# Recognition of Bacillus cereus BCA_1617 by a series of nanobody variants

Target, the UPF0398 protein BCA_1617: MKVIAVTGYKPFELGIFKNDHPGVECIKKALRRKLTAFVEDGLEWVIISGQLGVELWAAEVVFEIQVEYPDLKLAVFTPFLEQEEGWKEDNREYYEFILSQADHVDSITKRKYESPEQFKLKNQFFIEKSDALLAVYDEEKPGSPKYIVEAAKKKGEIENYHSYFILFSDLQDIIEEEQWNNAE

Starting nanobody (VHH): EVQLVESGGGLVQPGRSLTLSCAASGFDFARSAMGWYRQAPGKQRELVAAIGKKGTYDIDSVRGRFTISRDNAKNSIYLQMNSLRPEDTALYYCARINLSSWSPSGADYWGQGTQVTVSS

In silico complex, binder last:
Amino acid sequence: MKVIAVTGYKPFELGIFKNDHPGVECIKKALRRKLTAFVEDGLEWVIISGQLGVELWAAEVVFEIQVEYPDLKLAVFTPFLEQEEGWKEDNREYYEFILSQADHVDSITKRKYESPEQFKLKNQFFIEKSDALLAVYDEEKPGSPKYIVEAAKKKGEIENYHSYFILFSDLQDIIEEEQWNNAE
Amino acid sequence: EVQLVESGGGLVQPGRSLTLSCAASGFDFARSAMGWYRQAPGKQRELVAAIGKKGTYDIDSVRGRFTISRDNAKNSIYLQMNSLRPEDTALYYCARINLSSWSPSGADYWGQGTQVTVSS
Repeated sequence: MKVIAVTGYKPFELGIFKNDHPGVECIKKALRRKLTAFVEDGLEWVIISGQLGVELWAAEVVFEIQVEYPDLKLAVFTPFLEQEEGWKEDNREYYEFILSQADHVDSITKRKYESPEQFKLKNQFFIEKSDALLAVYDEEKPGSPKYIVEAAKKKGEIENYHSYFILFSDLQDIIEEEQWNNAE
Repeated sequence: EVQLVESGGGLVQPGRSLTLSCAASGFDFARSAMGWYRQAPGKQRELVAAIGKKGTYDIDSVRGRFTISRDNAKNSIYLQMNSLRPEDTALYYCARINLSSWSPSGADYWGQGTQVTVSS
């Protein structure tokens, strides 16, 4: 695969309100393992919509991987212009910084927020333009990723399109590894 | 050993300009993201501007007035500070930024800082 779309929970869906929360590092480690394996198999682009949470944490992971794999690229395709309008200052600054370091930034609808249909168009674009979906998402806790995951599943029924999941059990495995490593 | 040495601070009147410089050593400068942070008395250290391989970033309060730049041949970054205001008074730090674990107040390595004071 050459292009992977990354999605997942927003911070509030995980009860995370600061990026220094231990759960963030756990999620980033899971993303790092998956994305590094894909890069070793020829991945060239990670695409995200710039949503707070998993997507921006994945951007940080891409920046880390780029140190050893400088041909890996990050693209941000926002559903509408100024999606960060009205966010808390710290979140807006974080978002703007991430976008400033992305390899490509564009807006799918090229206008400000007008309706929920802009998110649907974003999901269609992401499934159409990527070879696979990587989601931090578990069916036991439905949330904002459910719609793009459903679109990916429908495409997978008729085309060679695969969805990869990082489940809560995968995150728990990482936490247990960290406890053993730190006990040494 | 990583070293970051700032210079160019001083006392200036409102509306004037200063250029800060930071000389870096002990790491692969050309591949590193770098930034300027500032800390006013009684406040937390905050990012002012950053420069990586892909572009630059600056905070709203300095946008259009401050410009970060780099010279990889001299292992240096600069901060051109125009139209200085009293609220720009702070200790300014050169820093190496960790793109894989960024925070507005954090960095991997810090310089000792150079004082900028804007007053009449």

The site was largely helical, with the target's aromatic Phe63, Tyr94 and Phe97 lying among polar and acidic residues. At the start, binder Ala50, Tyr57, Leu99 and Trp102 all rested against target Phe97. Binder Lys54 formed a salt bridge with target Asp103, and the backbone of binder Gly55 hydrogen-bonded to target Gln101.

Numbering runs sequentially along each chain and follows no antibody scheme. Each round compared one substitution with the baseline, the best design up to that point. Every structure and binding effect described here was computed, not measured.

## CDR2 and the helical face

In the K53R variant of round 1, predicted recognition of the target was poorer than in the baseline. Lys53 of CDR2 had only grazed target Gln101, and arginine added just faint contact with Gln66 and Pro70. Elsewhere, binder Asp60 lost its salt bridge to target Arg92, one of several shifts that may have contributed.

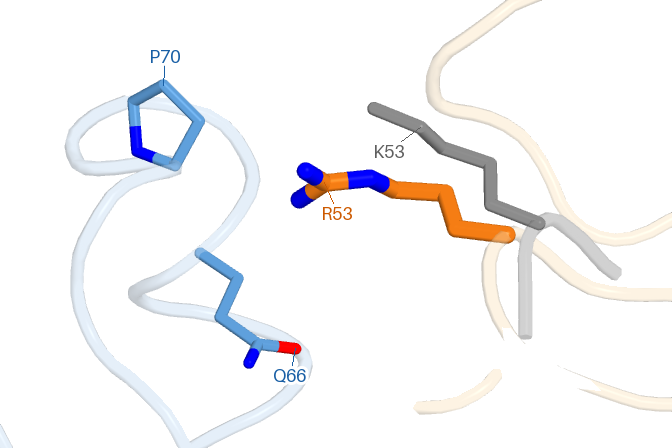
K53R near target Gln66 and Pro70, with the old side chain gray, the new one orange and target residues blue. Here and below, any dashes link polar atoms that lie close in one sampled model; a bond that most other predictions lack is treated as absent in the text.

With Y57R in round 2, predicted binding came out far weaker than for the baseline. Tyr57 of CDR2 had lain against target Glu96 and Phe97. The variant could not be placed reliably on the target, so its contacts offered no explanation.

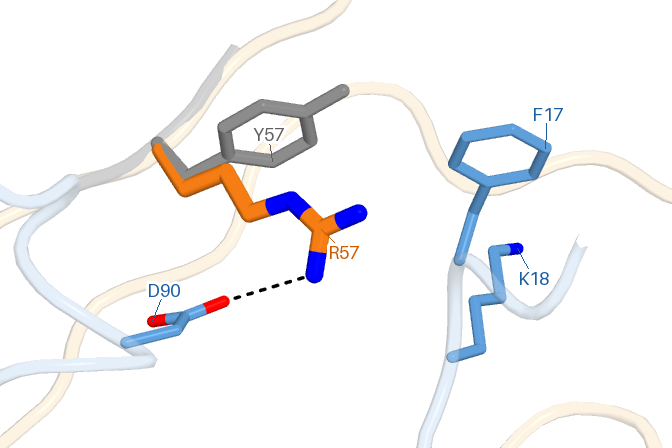
Y57R with target Phe17, Lys18 and Asp90, the old binder superimposed on the new pose.

## Contacts from CDR1 and CDR3

Round 3 introduced A33F, and predicted affinity was greatly raised. Ala33 of CDR1 had made no lasting contact, whereas phenylalanine reached target Phe63, Phe97 and Gln101, probably filling a vacant hydrophobic space. The pose shifted, and the backbones of binder Lys53 and Lys54 gained hydrogen bonds to target Gln101. This variant became the baseline.

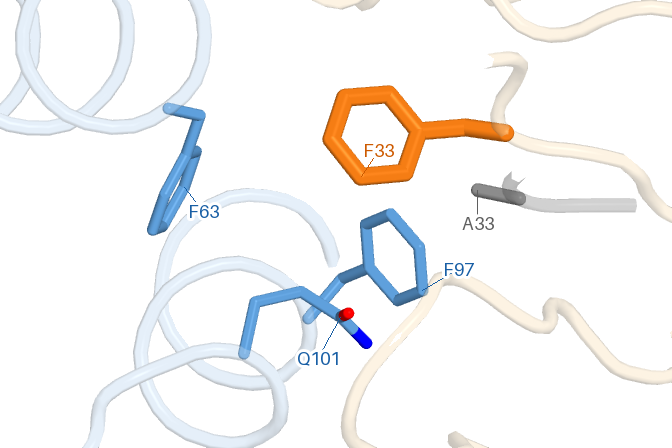
A33F with target Phe63, Phe97 and Gln101.

In the S100T variant of round 4, modelled recognition was slightly poorer. Threonine preserved this CDR3 position's hydrogen bonds to target Lys28 and Glu60 but lost a backbone-to-backbone bond with target Asp20. Its extra methyl group may have nudged the loop.

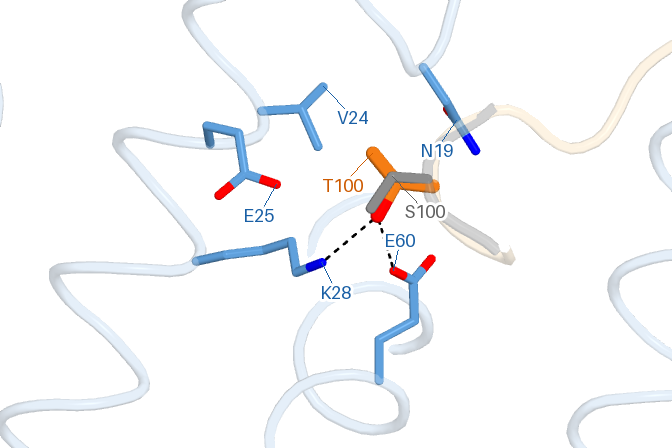
S100T with target Asn19, Val24, Glu25, Lys28 and Glu60.

With R31V in round 5, computed binding came out stronger, and the substitution was carried forward. Both residues at this CDR1 position leaned on target Val67, so the contacts did not account for the gain. An uncharged side chain plausibly suited that nonpolar neighbor better.

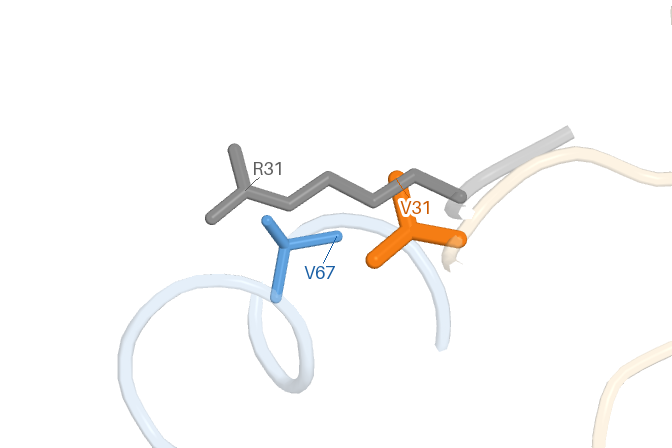
R31V beside target Val67.

## CDR2 along target Phe97 and Gln101

Round 6 tested G55Y, which lowered the predicted affinity. Tyrosine kept the position's backbone bond to target Gln101, packed against Gln101 and Asp103, and hydrogen-bonded to the latter. However, binder Lys53 and Lys54 lost their backbone bonds to Gln101 while Gly52 gained one, suggesting that the loop rearranged unfavorably to admit a side chain.

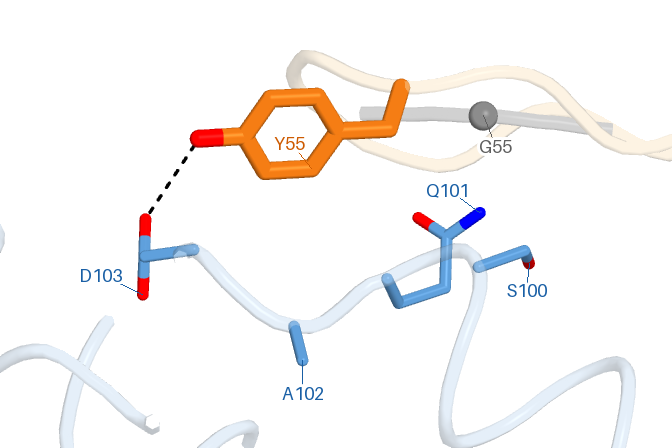
G55Y with target Ser100, Gln101, Ala102 and Asp103.

In the I51Y variant of round 7, predicted recognition was much poorer. Neither residue did more than brush target Phe97, yet binder Phe33 and Lys54 stopped packing against target Gln101, and binder Leu99 left target Phe63. The effect was probably indirect, arising from how position 51 supported CDR2.

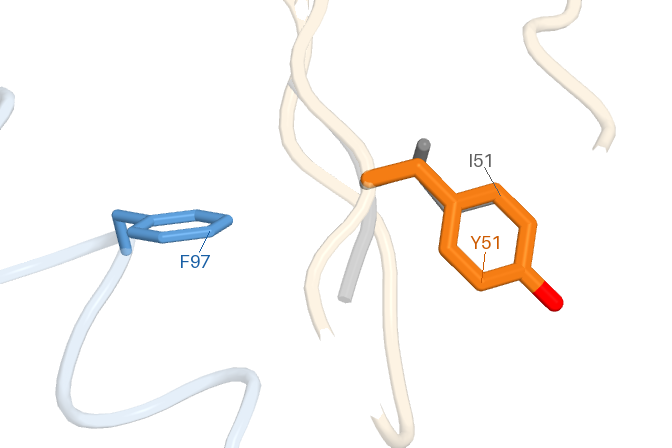
I51Y near target Phe97.

With Y57F in round 8, modelled binding came out about equal to the baseline, which kept its tyrosine. Both rings lay across target Glu93, Glu96 and Phe97, so the hydroxyl appeared dispensable.

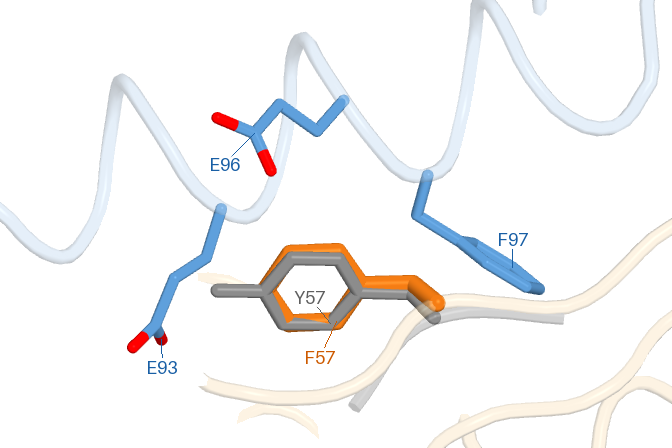
Y57F with target Glu93, Glu96 and Phe97.

Round 9 repeated K53R, now on the R31V/A33F baseline, and predicted affinity was slightly raised. Arginine retained the backbone bond to target Gln101 and added a hydrogen bond to the backbone of target Phe63. That partner, absent in round 1, may have come within reach when the pose shifted. Arg53 joined the baseline.

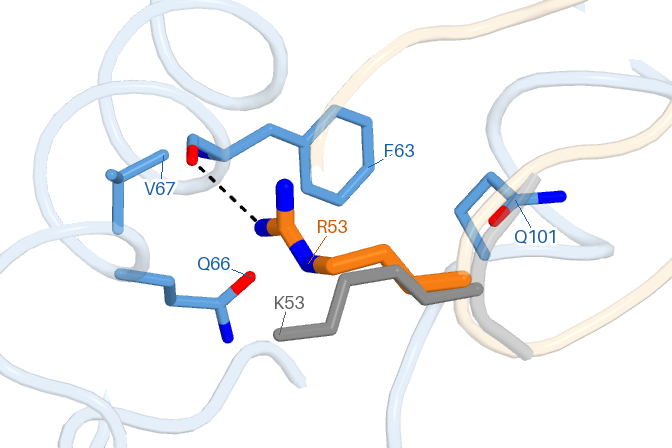
K53R with target Phe63, Gln66, Val67 and Gln101.

## Around target Phe63 and Phe97

In the L99P variant of round 10, computed recognition was far poorer. Leu99 of CDR3 had spanned target Glu60, Phe63 and Phe97, whereas proline merely skimmed Glu64. Binder Phe33 also parted from target Phe63. Proline's short reach and constrained backbone could both have been responsible.

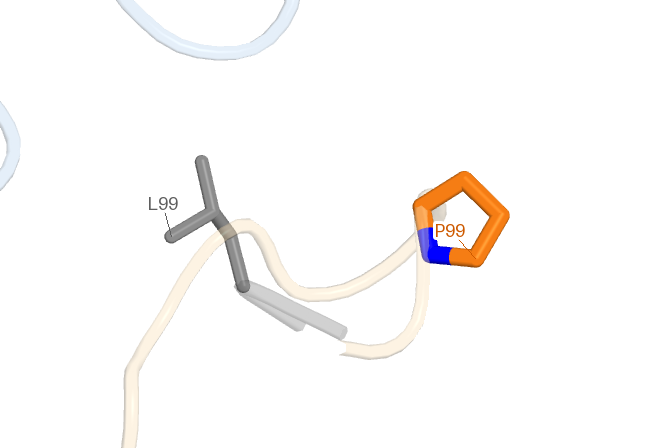
L99P with the old binder superimposed on the new pose and no target residue near enough to draw.

With F33I in round 11, predicted binding came out weaker. Isoleucine held on to target Phe97 but gave up Phe63 and Gln101. Hydrophobic character alone seemed unable to replace the breadth of a ring.

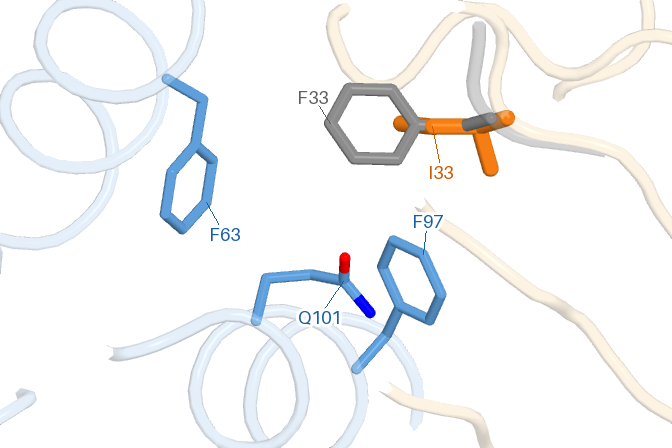
F33I with target Phe63, Phe97 and Gln101.

Round 12 applied Y57R to the newer baseline, and expected affinity was lowered. Arginine formed a salt bridge with target Glu96 and touched Phe97 and Ser100, but lacked tyrosine's contact with Glu93. Binder Phe33 also slipped off target Gln101. The charge pair apparently did not repay the loss of aromatic packing.

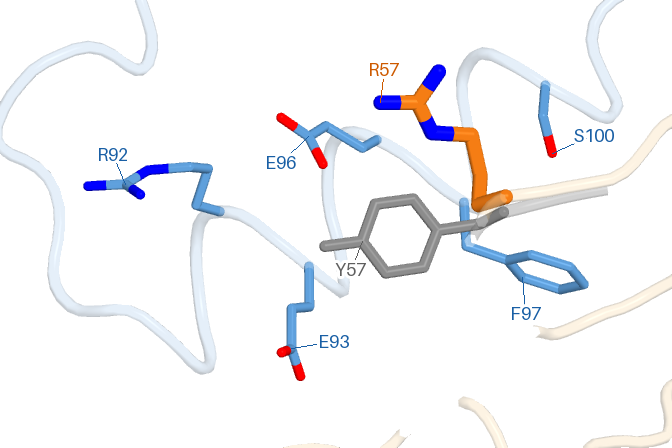
Y57R with target Arg92, Glu93, Glu96, Phe97 and Ser100.

In the R53F variant of round 13, modelled recognition was poorer. The position's backbone bond to target Gln101 survived, but the phenyl ring had no donor to replace arginine's hydrogen bond to the backbone of target Phe63. This loss, together with reduced packing by binder Val31, Phe33 and Tyr57, probably explained the decline.

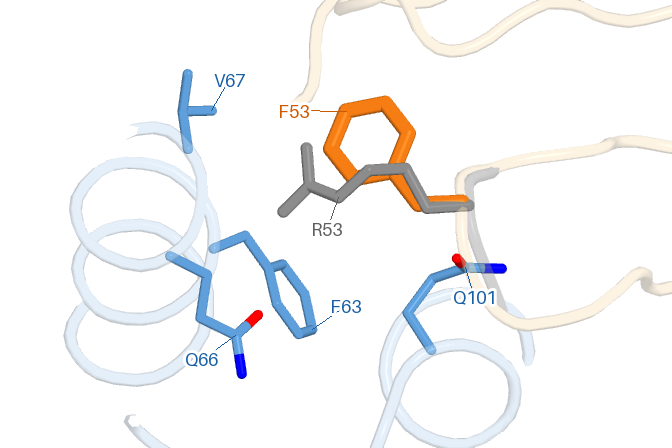
R53F with target Phe63, Gln66, Val67 and Gln101.

With I51L in round 14, computed binding came out weaker. Leucine made only glancing contact with target Phe97 and Gln101, while in CDR3 binder Ser100 lost its hydrogen bond to target Glu60. The local contacts explained little, though the failure of even an isomer suggested that isoleucine's shape mattered.

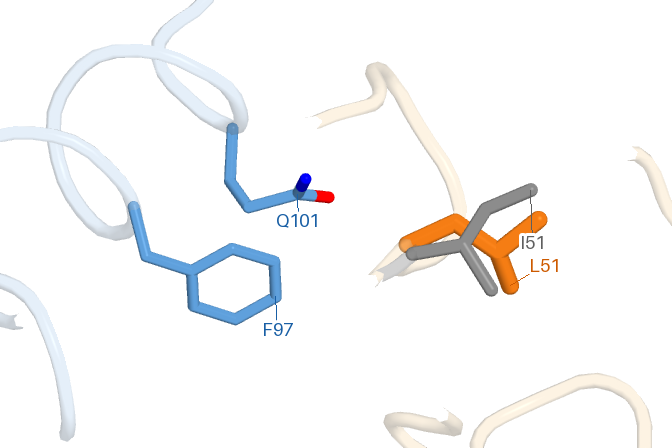
I51L near target Phe97 and Gln101.

## CDR3 beside target Tyr94

Round 15 introduced W102I, and predicted affinity fell sharply. Like tryptophan, isoleucine touched target Glu93, Tyr94 and Phe97, but binder Tyr57 and Leu99 both lost their hold on Phe97. The large indole may have helped seat the surrounding interface.

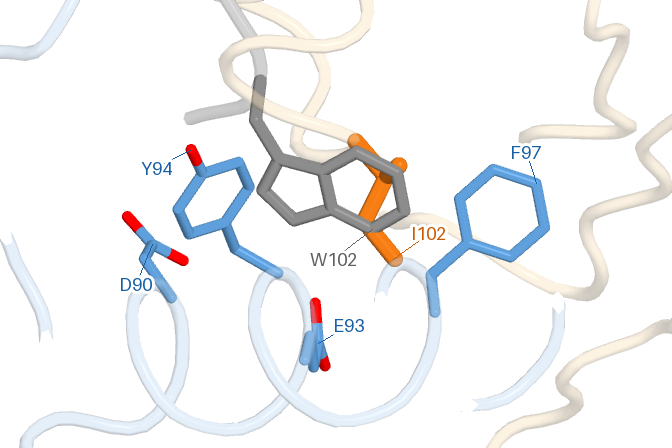
W102I with target Asp90, Glu93, Tyr94 and Phe97.

In the W102Y variant of round 16, predicted recognition was far poorer than in the baseline. Tyrosine reached target Glu93 and Tyr94 but not Phe97, and binder Leu99 separated from target Phe63. A smaller aromatic thus seemed to be no substitute for tryptophan's size and shape either.

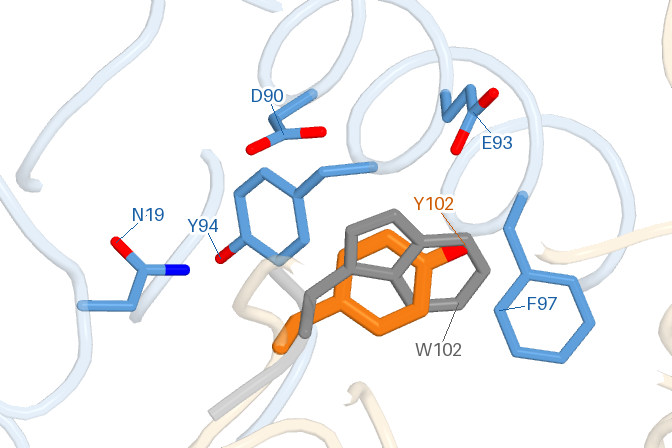
W102Y with target Asn19, Asp90, Glu93, Tyr94 and Phe97.

## The margins at target Gln101 and Val67

With G55L in round 17, modelled binding came out far weaker. Leucine kept the backbone bond to target Gln101 and added packing against target Ser100. As in round 6, however, binder Lys54 lost its backbone bond to Gln101. Binder Arg53 also switched from target Phe63 to Gln66, again suggesting a displaced loop.

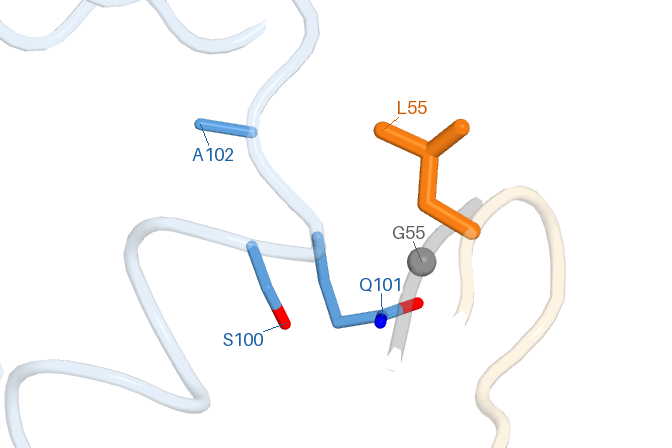
G55L with target Ser100, Gln101 and Ala102.

Round 18 tested V31Y, and predicted affinity was neither appreciably raised nor lowered, so Val31 stayed. Tyrosine rested on target Val67 as valine had, consistent with a position that accepted uncharged side chains of quite different sizes.

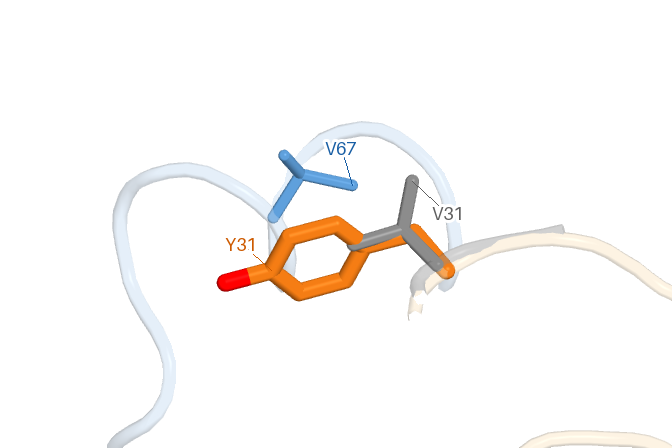
V31Y beside target Val67.

In the G55H variant of round 19, computed recognition was much poorer. Histidine packed against target Gln101 and hydrogen-bonded to Asp103, but binder Arg53 and Lys54 lost their backbone bonds to Gln101, and Arg53 released target Phe63. New side-chain contacts again appeared to cost more in loop geometry than they returned.

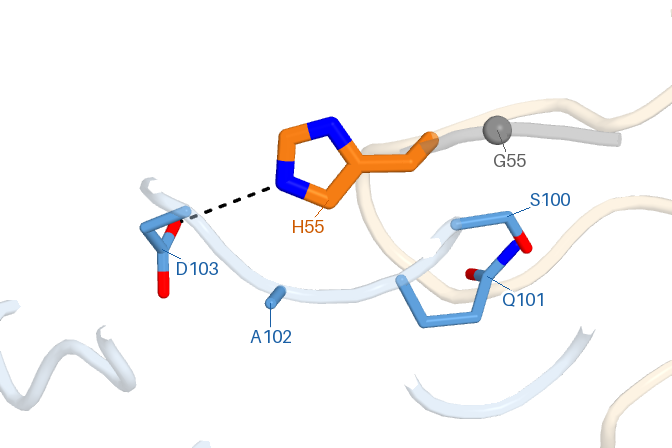
G55H with target Ser100, Gln101, Ala102 and Asp103.

## The interface as a whole

The best design was R31V/A33F/K53R. It was predicted to bind far better than the starting nanobody, and its interface was modelled with confidence.

Its sequence: EVQLVESGGGLVQPGRSLTLSCAASGFDFAVSFMGWYRQAPGKQRELVAAIGRKGTYDIDSVRGRFTISRDNAKNSIYLQMNSLRPEDTALYYCARINLSSWSPSGADYWGQGTQVTVSS

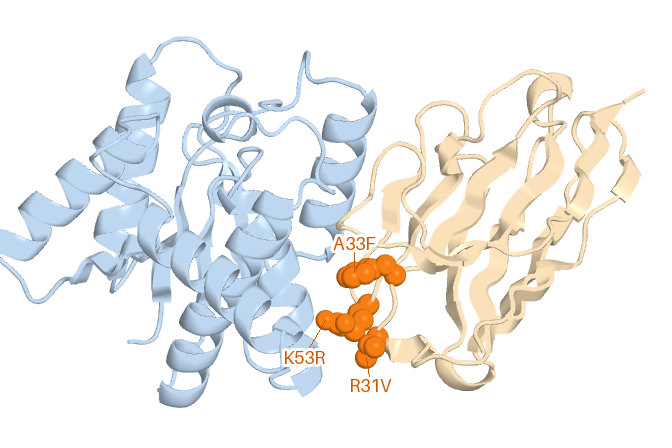
The whole complex, with the target pale blue, the binder pale orange and the side chains changed by R31V/A33F/K53R as orange spheres.

The predictions favored broad hydrophobic coverage of target Phe63, Tyr94 and Phe97. On the binder, this meant phenylalanine at 33, leucine at 99, tryptophan at 102 and either tyrosine or phenylalanine at 57. An uncharged residue at binder position 31, valine or tyrosine, suited target Val67.

Around that core, the favored binder held target Gln101 through the backbone of residues 53 to 55, with glycine at 55 and isoleucine nearby at 51. Its Lys54 paired with target Asp103, and its Ser100 hydrogen-bonded to target Lys28 and Glu60. Arginine at 53 offered a small predicted advantage, seen only once Val31 and Phe33 were present.

The predictions disfavored smaller side chains at 33 and 102, proline at 99, arginine at 57, phenylalanine at 53, both replacements tried at 51 and, mildly, threonine at 100. They also disfavored every side chain tried at 55, where added contacts consistently came with a disturbed set of backbone bonds to target Gln101.